Target, the translation repressor RelE from Candidatus Termititenax persephonae: MPKSKPDTELLVQAQEDIRKIVNYLSEQSTLAADNFIQKVWHALDQLALFPESAPVSKNVRLSGEKYRTLVLVYNYLLFYKIHKQTVIVYRILNGKRNYGEFV

Starting design, an 81-residue minibinder: MKKKLREIVFKFFFLLFRLNKNGKASFSSEEQEASILAFRLQKKGSEKDTKEFIKLLEEFEKTGGSKESFKKVKKFLKKVL

Backbone model:
Amino acid sequence: MPKSKPDTELLVQAQEDIRKIVNYLSEQSTLAADNFIQKVWHALDQLALFPESAPVSKNVRLSGEKYRTLVLVYNYLLFYKIHKQTVIVYRILNGKRNYGEFV
Amino acid sequence: MKKKLREIVFKFFFLLFRLNKNGKASFSSEEQEASILAFRLQKKGSEKDTKEFIKLLEEFEKTGGSKESFKKVKKFLKKVL
């Protein structure tokens, strides 16, 4: 019997974040959009195997809510929590924004 | 239309993610490659290619991401790109 592996879930808002970012990057450069997509896949694989691999957020409020932040590419950050062995991706936002209000 | 193709390409990406997570396995290099090829189709795809991709994705979704339906999608993507 195969052993259970950690789950990773993308919330609907995180899926919308990916859609908007890929559309934006595609308008500027097909290679940039491809690279971003590849980095998203890599991040999801990493978190499925090593959920605690990224640090808890340095933002005081987000840290108190147990958000972890994974750096992607082009200043995009992936925000997630670990709940009952499941990685839940909440948002993917540009790190140069005031993302504390959008998480 | 190119707008429809873009929406279908995103549907494919999220279907790969959702269906792969139901099996709780790491994403394969073939699944990652297929998603990248699908996004490239947005730039090169004809109206004929768009209609064919939609049909393939409908089958892929209906089968719950079967190996056979995935092979058809992958073969199509490599043929047109």

The site combined a helical surface of RelE with a neighbouring strand. Nonpolar target residues, including Leu10, Ile18, Val22, Ile37, Trp41 and Leu44, lay alongside the charged Arg19, Asp34 and Asp45. The binder met them with its first two helices and the intervening loop.

All structures and binding outcomes described here were computed, not measured. Each candidate was made by substitution in the parent sequence, meaning the best binder up to that point.

## Candidate 1: position 43

The substitution p.Lys43Arg replaced a helix 2 lysine that only grazed target Ser26 and Thr30. Relative to the parent sequence, predicted affinity was raised, and the change was carried forward. Arg43 packed against both residues, hydrogen-bonded to Ser26 and formed a salt bridge with target Asp34. Its broad guanidinium group probably linked partners that the lysine amine could not span.

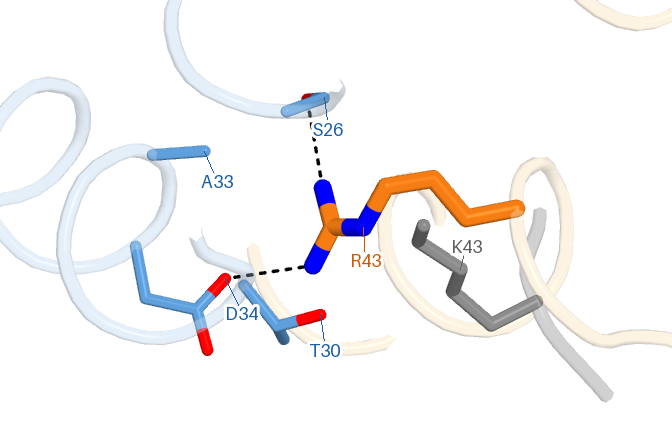
Binder substitution p.Lys43Arg, with the old side chain in gray, the new one in orange, and target Ser26, Thr30 and Asp34 in blue. Here and below, any dashes link polar atoms that lie close in one sampled model; some don't hold up in repeat predictions, and the text doesn't count them.

## Candidate 2: positions 7, 14 and 17

In helix 1, p.Glu7Met/p.Phe14Tyr/p.Phe17Asp altered a glutamate paired with target Arg19 and two phenylalanines. Phe14 had rested on target Leu10, Gln15 and Ile18, and Phe17 on target Thr8, Leu10 and Leu44. The variant was predicted to be strongly affinity-lowering, and no reliable binding mode emerged. Placing aspartate against leucines was a plausible cost, although the three effects could not be separated.

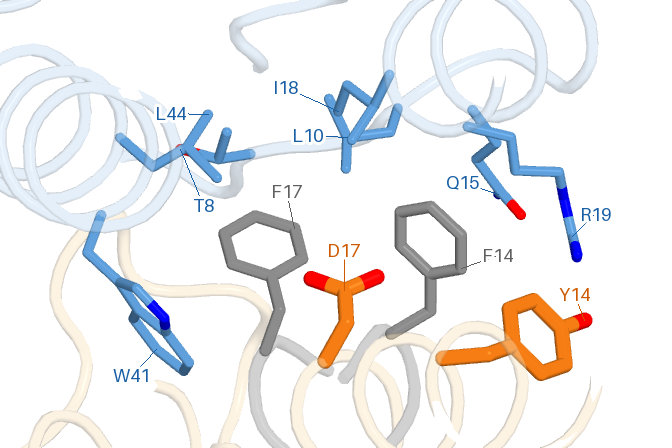
Substitutions p.Phe14Tyr/p.Phe17Asp, overlaid on the parent's pose near target Leu10, Ile18 and Leu44.

## Candidate 3: positions 26 and 36

The pair p.Ser26Lys/p.Ile36Thr changed the binder's loop serine, which brushed target Asp45, and a helix 2 isoleucine lying against target Asp34 and Gln38. Compared with the parent sequence, the variant was predicted to bind far more weakly. It could not be placed with confidence. Threonine may have offered too little nonpolar surface, but the loop change may also have contributed.

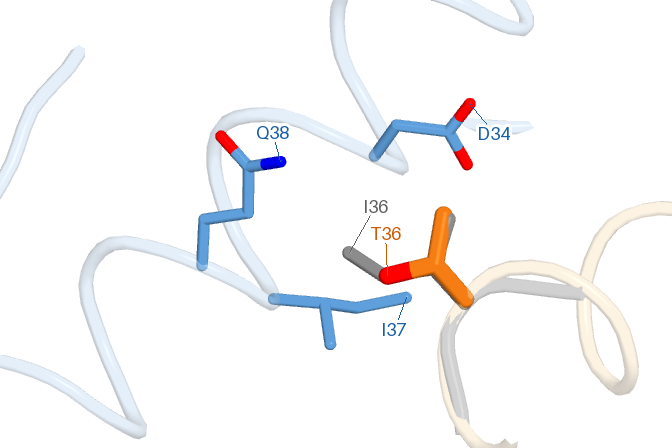
Substitution p.Ile36Thr, overlaid on the parent's pose beside target Asp34, Ile37 and Gln38.

## Candidate 4: position 63

In helix 3, p.Thr63Ser trimmed a residue that made no persistent contact with the target. Predicted affinity was neither appreciably raised nor lowered, and the parent sequence was retained. Serine likewise stayed clear of the interface, which probably explained why the missing methyl group mattered little.

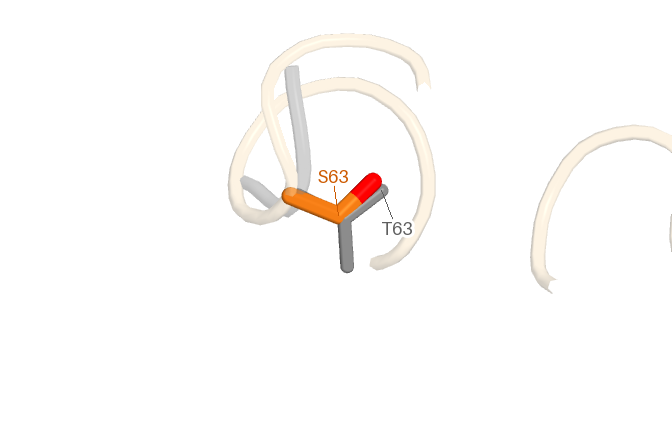
Substitution p.Thr63Ser, with no target residue near enough to be drawn.

## Candidate 5: position 39

The substitution p.Phe39Tyr added a hydroxyl to a helix 2 ring seated on target Val22 and Ile37. It was classed as strongly affinity-lowering in the prediction, and the binder's placement became uncertain. The nonpolar patch apparently suited a plain ring better, since a hydroxyl needs extra room and is costly to remove from water.

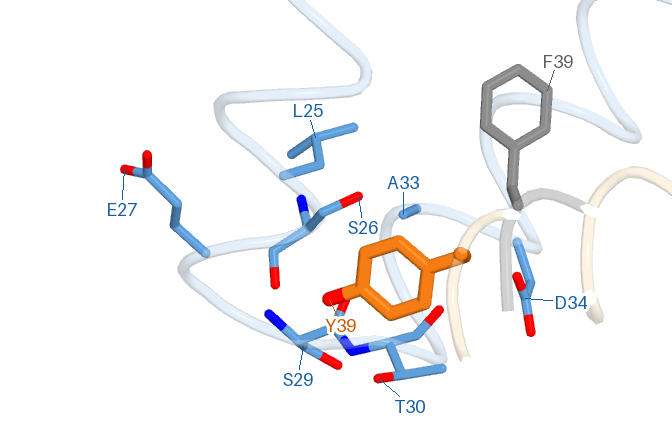
Substitution p.Phe39Tyr, overlaid on the parent's pose, with target Leu25, Ser26, Thr30 and Ala33.

## Candidate 6: positions 14 and 43

With p.Phe14Val/p.Arg43Leu, the binder exchanged the ring covering target Leu10, Gln15 and Ile18 and the arginine engaging target Ser26, Thr30 and Asp34. This variant was expected to bind much more weakly than the parent sequence. No dependable complex was obtained. Valine's shorter reach and leucine's inability to form a salt bridge were both possible causes.

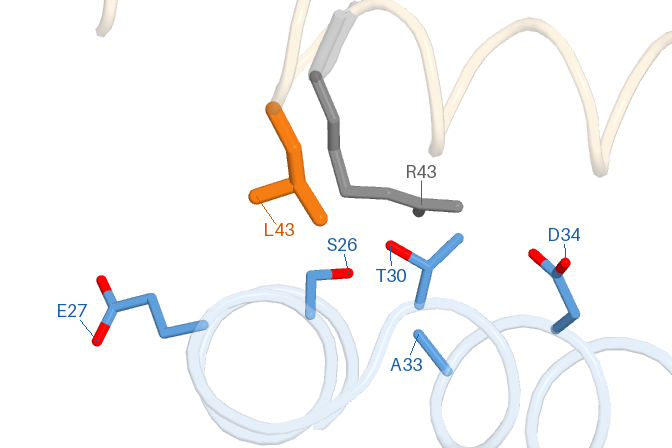
Substitution p.Arg43Leu near target Ser26, Thr30 and Asp34.

## Candidate 7: positions 6, 14 and 27

Three tyrosines entered through p.Arg6Tyr/p.Phe14Tyr/p.Phe27Tyr. Binder Arg6 had skimmed target Asn23, and Phe14 had covered target Leu10, Gln15 and Ile18. Loop residue Phe27 had lain against target Trp41, Leu44 and Asp45, with a backbone hydrogen bond to the last. Computed affinity fell far below that of the parent sequence, with no trustworthy pose. Hydroxyls may have been unwelcome at the packed positions, but no single substitution could be blamed.

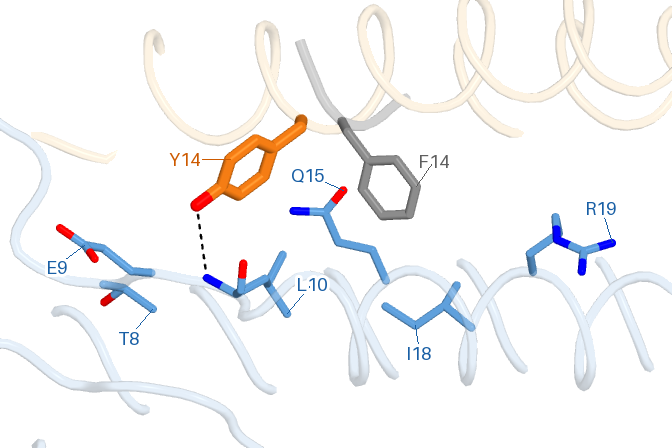
Substitution p.Phe14Tyr among target Leu10, Gln15, Ile18 and Arg19.

## Candidate 8: positions 32 and 36

In helix 2, p.Gln32Pro/p.Ile36Lys replaced a glutamine touching target Trp41 and the isoleucine against target Asp34 and Gln38. The pair was modelled as strongly affinity-lowering, and its contacts could not be assigned. Proline, lacking a backbone amide hydrogen, may have disturbed the helix, while lysine may have packed less well than isoleucine.

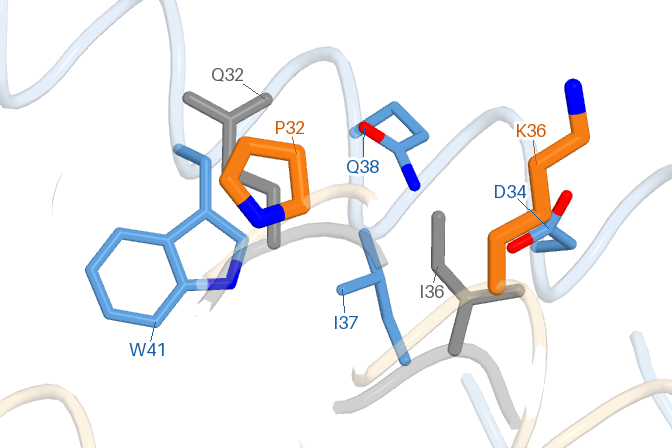
Substitutions p.Gln32Pro/p.Ile36Lys with target Asp34, Ile37, Gln38 and Trp41.

## Candidate 9: positions 36 and 39

The combination p.Ile36Val/p.Phe39Tyr shortened the side chain on target Asp34 and Gln38 and extended the ring on target Val22 and Ile37. Against the parent sequence, predicted binding was far weaker, and no convincing arrangement was found. Because the tyrosine had been damaging alone, this result said little about valine.

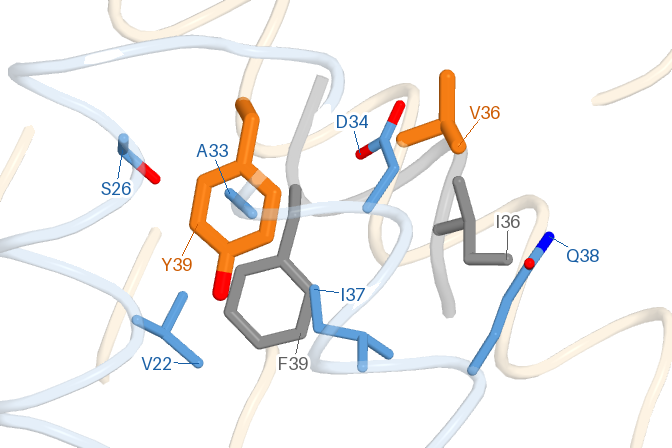
Substitutions p.Ile36Val/p.Phe39Tyr, overlaid on the parent's pose near target Val22, Asp34, Ile37 and Gln38.

## Candidate 10: positions 6, 36 and 40

Before p.Arg6Gln/p.Ile36Glu/p.Arg40Leu, binder Arg6 lightly touched target Asn23, Ile36 met target Asp34 and Gln38, and Arg40 formed a salt bridge with that aspartate. The substitutions greatly lowered predicted affinity and left the binding mode unresolved. Removing a positive partner of target Asp34 while placing a carboxylate nearby may have turned attraction into repulsion.

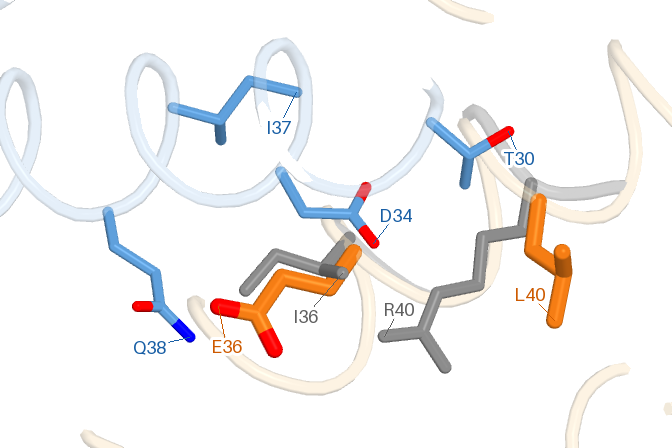
Substitutions p.Ile36Glu/p.Arg40Leu, overlaid on the parent's pose beside target Thr30, Asp34 and Gln38.

## Candidate 11: positions 6, 17 and 31

The set p.Arg6Glu/p.Phe17Met/p.Glu31Tyr changed the ring on target Thr8, Leu10 and Leu44 and two marginal binder residues, Arg6 near target Asn23 and Glu31 near target Trp41. It was predicted to be strongly affinity-enhancing and became the parent sequence.

Glu6 formed a salt bridge with target Arg19 and a hydrogen bond to Asn23. Met17 settled against target Val40, Trp41 and Leu44, and Tyr31 packed against the same tryptophan from helix 2. Binder Phe13 also gained contact with target Ile37, and Gln32 with target Gln38. Better charge matching and fuller enclosure of the tryptophan were likely contributors, though their shares remained unknown.

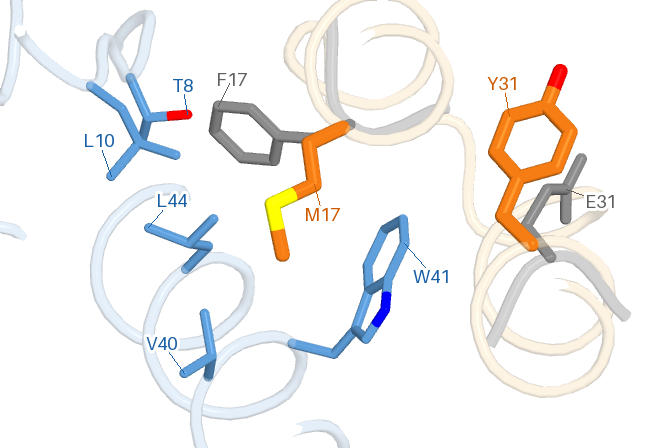
Substitutions p.Phe17Met/p.Glu31Tyr with target Thr8, Leu10, Val40, Trp41 and Leu44.

## Candidate 12: position 32

The substitution p.Gln32Ala cut back the glutamine lying on target Gln38 and Trp41. Variant and parent sequence were predicted to bind about equally, so glutamine stayed. Ala32 still touched the tryptophan. Other contacts shifted, with binder Met17 taking over target Leu10 from Phe14, and binder Ile36 trading target Gln38 for Ile37. The amide therefore seemed dispensable.

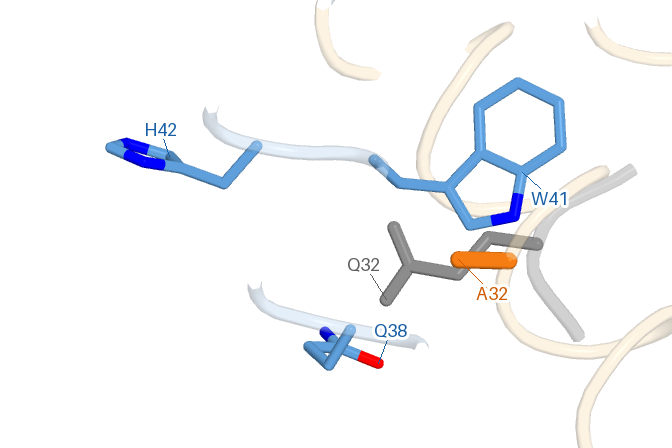
Substitution p.Gln32Ala beside target Gln38, Trp41 and His42.

## Candidate 13: positions 14 and 40

The pair p.Phe14Met/p.Arg40Asn replaced the ring on target Leu10, Gln15 and Ile18 and an arginine paired with target Asp34. Relative to the parent sequence, modelled affinity was sharply lowered. Met14 no longer reached target Ile18, and Asn40 only grazed target Thr30 and Asp34. Binder Glu6 lost its polar links, and Phe10 exchanged target Val22 for Gln15. Weakened anchoring of both helices was a reasonable explanation.

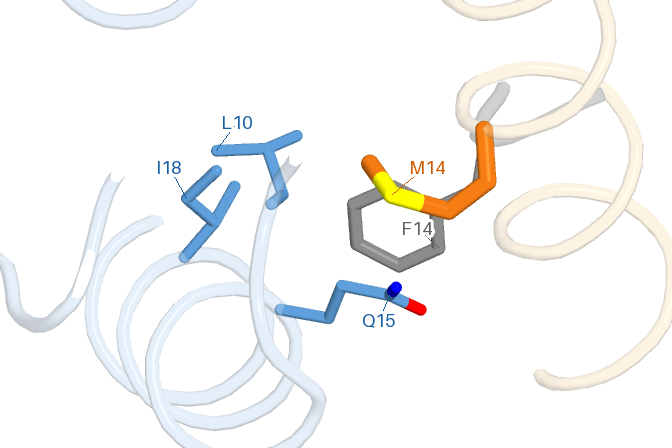
Substitution p.Phe14Met against target Leu10, Gln15 and Ile18.

## Candidate 14: position 39

The substitution p.Phe39Tyr recurred in the newer parent sequence, where the ring still lay on target Val22 and Ile37. It was computed to be strongly affinity-lowering. Tyr39 kept those contacts, touched target Ser26, and hydrogen-bonded to target Asn23 and the Val22 backbone. However, binder Gln32 and Ile36 lost target Gln38, and Met17 lost target Val40. The new hydrogen bonds apparently did not repay the cost of accommodating the hydroxyl.

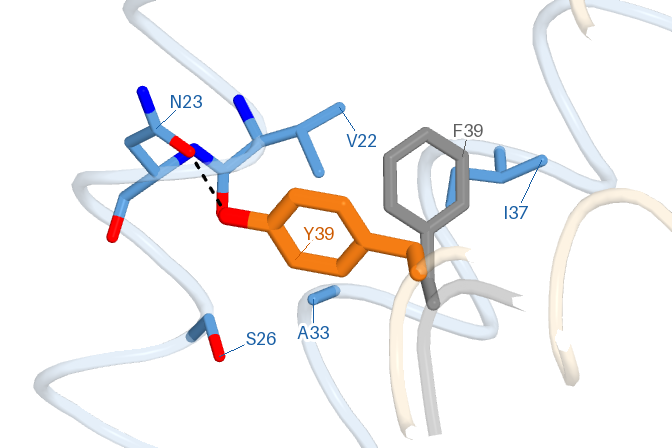
Substitution p.Phe39Tyr among target Val22, Asn23, Ser26 and Ile37.

## Candidate 15: positions 36, 40 and 43

The set p.Ile36Trp/p.Arg40Glu/p.Arg43Asn changed the isoleucine on target Asp34 and Gln38 and both arginines paired with Asp34, of which Arg43 also hydrogen-bonded to target Ser26. The variant was predicted to bind far more weakly than the parent sequence. Trp36 retained only target Gln38, Glu40 had no lasting partner, and Asn43 scarcely reached target Ser26. Binder Glu6 also lost its polar links. Loss of charge pairing at target Asp34 probably contributed.

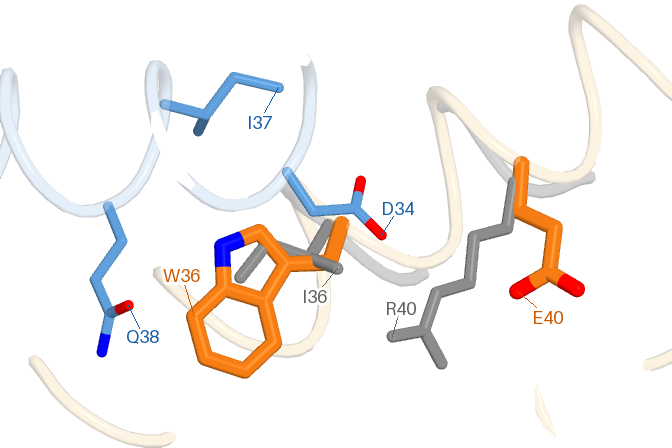
Substitutions p.Ile36Trp/p.Arg40Glu near target Asp34, Ile37 and Gln38.

## Candidate 16: positions 35 and 44

In helix 2, p.Ser35Lys/p.Lys44Ala altered residues with only faint contacts, Ser35 to target Ile37 and Trp41, and Lys44 to target Thr30. Predicted affinity was greatly lowered, and the complex could not be modelled reliably. A long, charged side chain may have fitted poorly beside the tryptophan, although the alanine's effect was not isolated.

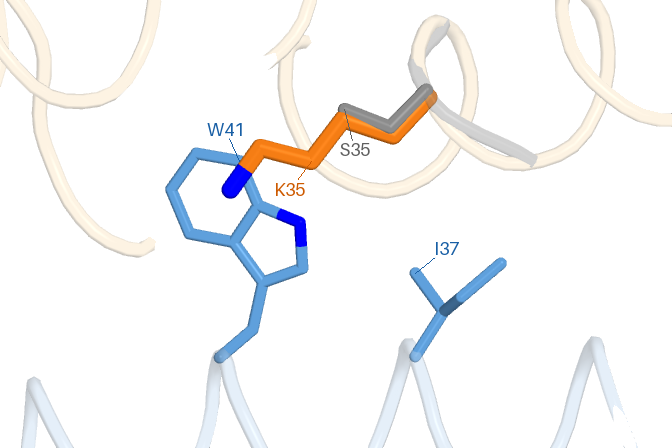
Substitution p.Ser35Lys, overlaid on the parent's pose beside target Ile37 and Trp41.

## Candidate 17: position 35

The substitution p.Ser35Gly removed the small side chain bordering target Ile37 and Trp41. The prediction marked it as strongly affinity-lowering. Gly35 made no consistent target contact, while binder Lys21 gained one with target Asp7. These small changes did not explain so large a loss, though glycine's flexibility may have destabilized helix 2.

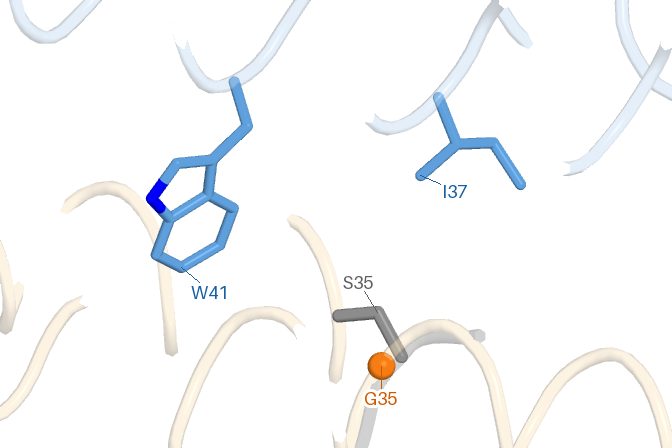
Substitution p.Ser35Gly with target Ile37 and Trp41.

## Candidate 18: positions 11 and 13

In helix 1, p.Lys11Asp/p.Phe13Met replaced a lysine with no regular target partner and a ring resting on target Ile37 and Trp41. The variant was predicted to bind more tightly than the parent sequence, and both substitutions were kept.

Asp11 took over the salt bridge to target Arg19 from binder Glu6, and Met13 stayed on the tryptophan. Binder Phe14, Ser35 and Ile36 gained packing with target Arg19, Trp41 and Ile37, respectively, while binder Met17 lost target Val40 and Phe39 lost target Val22. The charge reversal, methionine's adaptable shape, or both may have produced the gain.

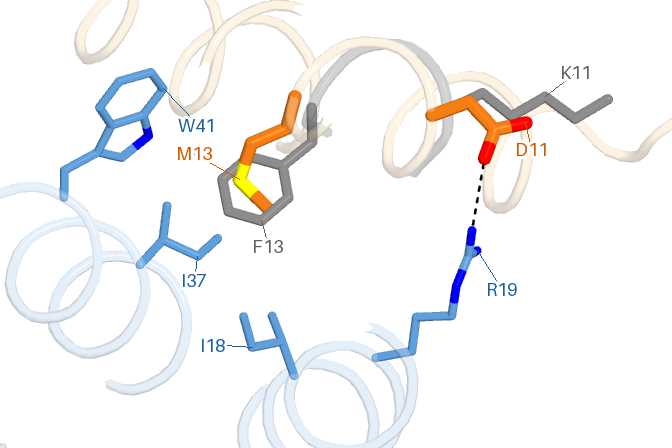
Substitutions p.Lys11Asp/p.Phe13Met with target Ile18, Arg19, Ile37 and Trp41.

## What the target favored

Candidate 18 was the best overall, with a confidently modelled interface and far better predicted binding than the starting design. It carried p.Arg6Glu/p.Lys11Asp/p.Phe13Met/p.Phe17Met/p.Glu31Tyr/p.Lys43Arg.

Final sequence: MKKKLEEIVFDFMFLLMRLNKNGKASFSSEYQEASILAFRLQRKGSEKDTKEFIKLLEEFEKTGGSKESFKKVKKFLKKVL

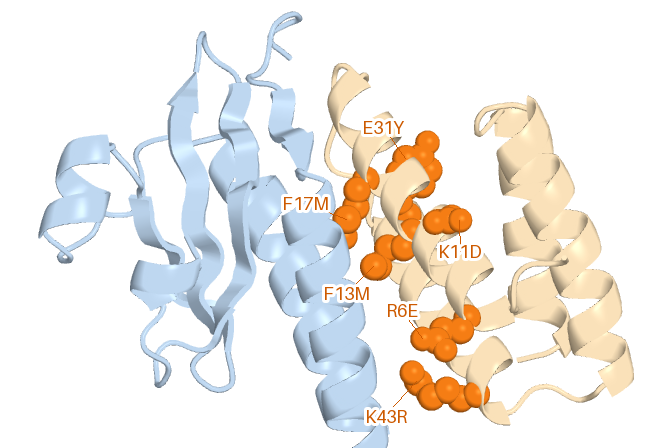
The final complex, with the target in pale blue, the binder in pale orange and side chains that differ from the start as orange spheres.

The predictions favored a largely nonpolar core flanked by complementary charges. Binder Met13, Leu16, Met17, Asn20, Tyr31, Gln32 and Ser35 surrounded target Trp41, with the small serine hydrogen-bonding to it. Binder Phe10 and Phe14 covered the region around target Ile18, while Ile36 and Phe39 met target Ile37. On one flank, the acidic binder residues Glu6 and Asp11 faced target Asn23 and Arg19. On the other, binder Arg40 and Arg43 paired with target Asp34.

Single substitutions gave the clearest guidance. Predicted binding favored arginine over lysine at binder position 43, phenylalanine over tyrosine at 39 and serine over glycine at 35, and tolerated alanine at 32 and serine at 63. Less directly, the combined substitutions argued against replacing binder Phe14 or Ile36, placing a charge at 17 or 35, introducing proline at 32, or giving up the arginines that faced target Asp34.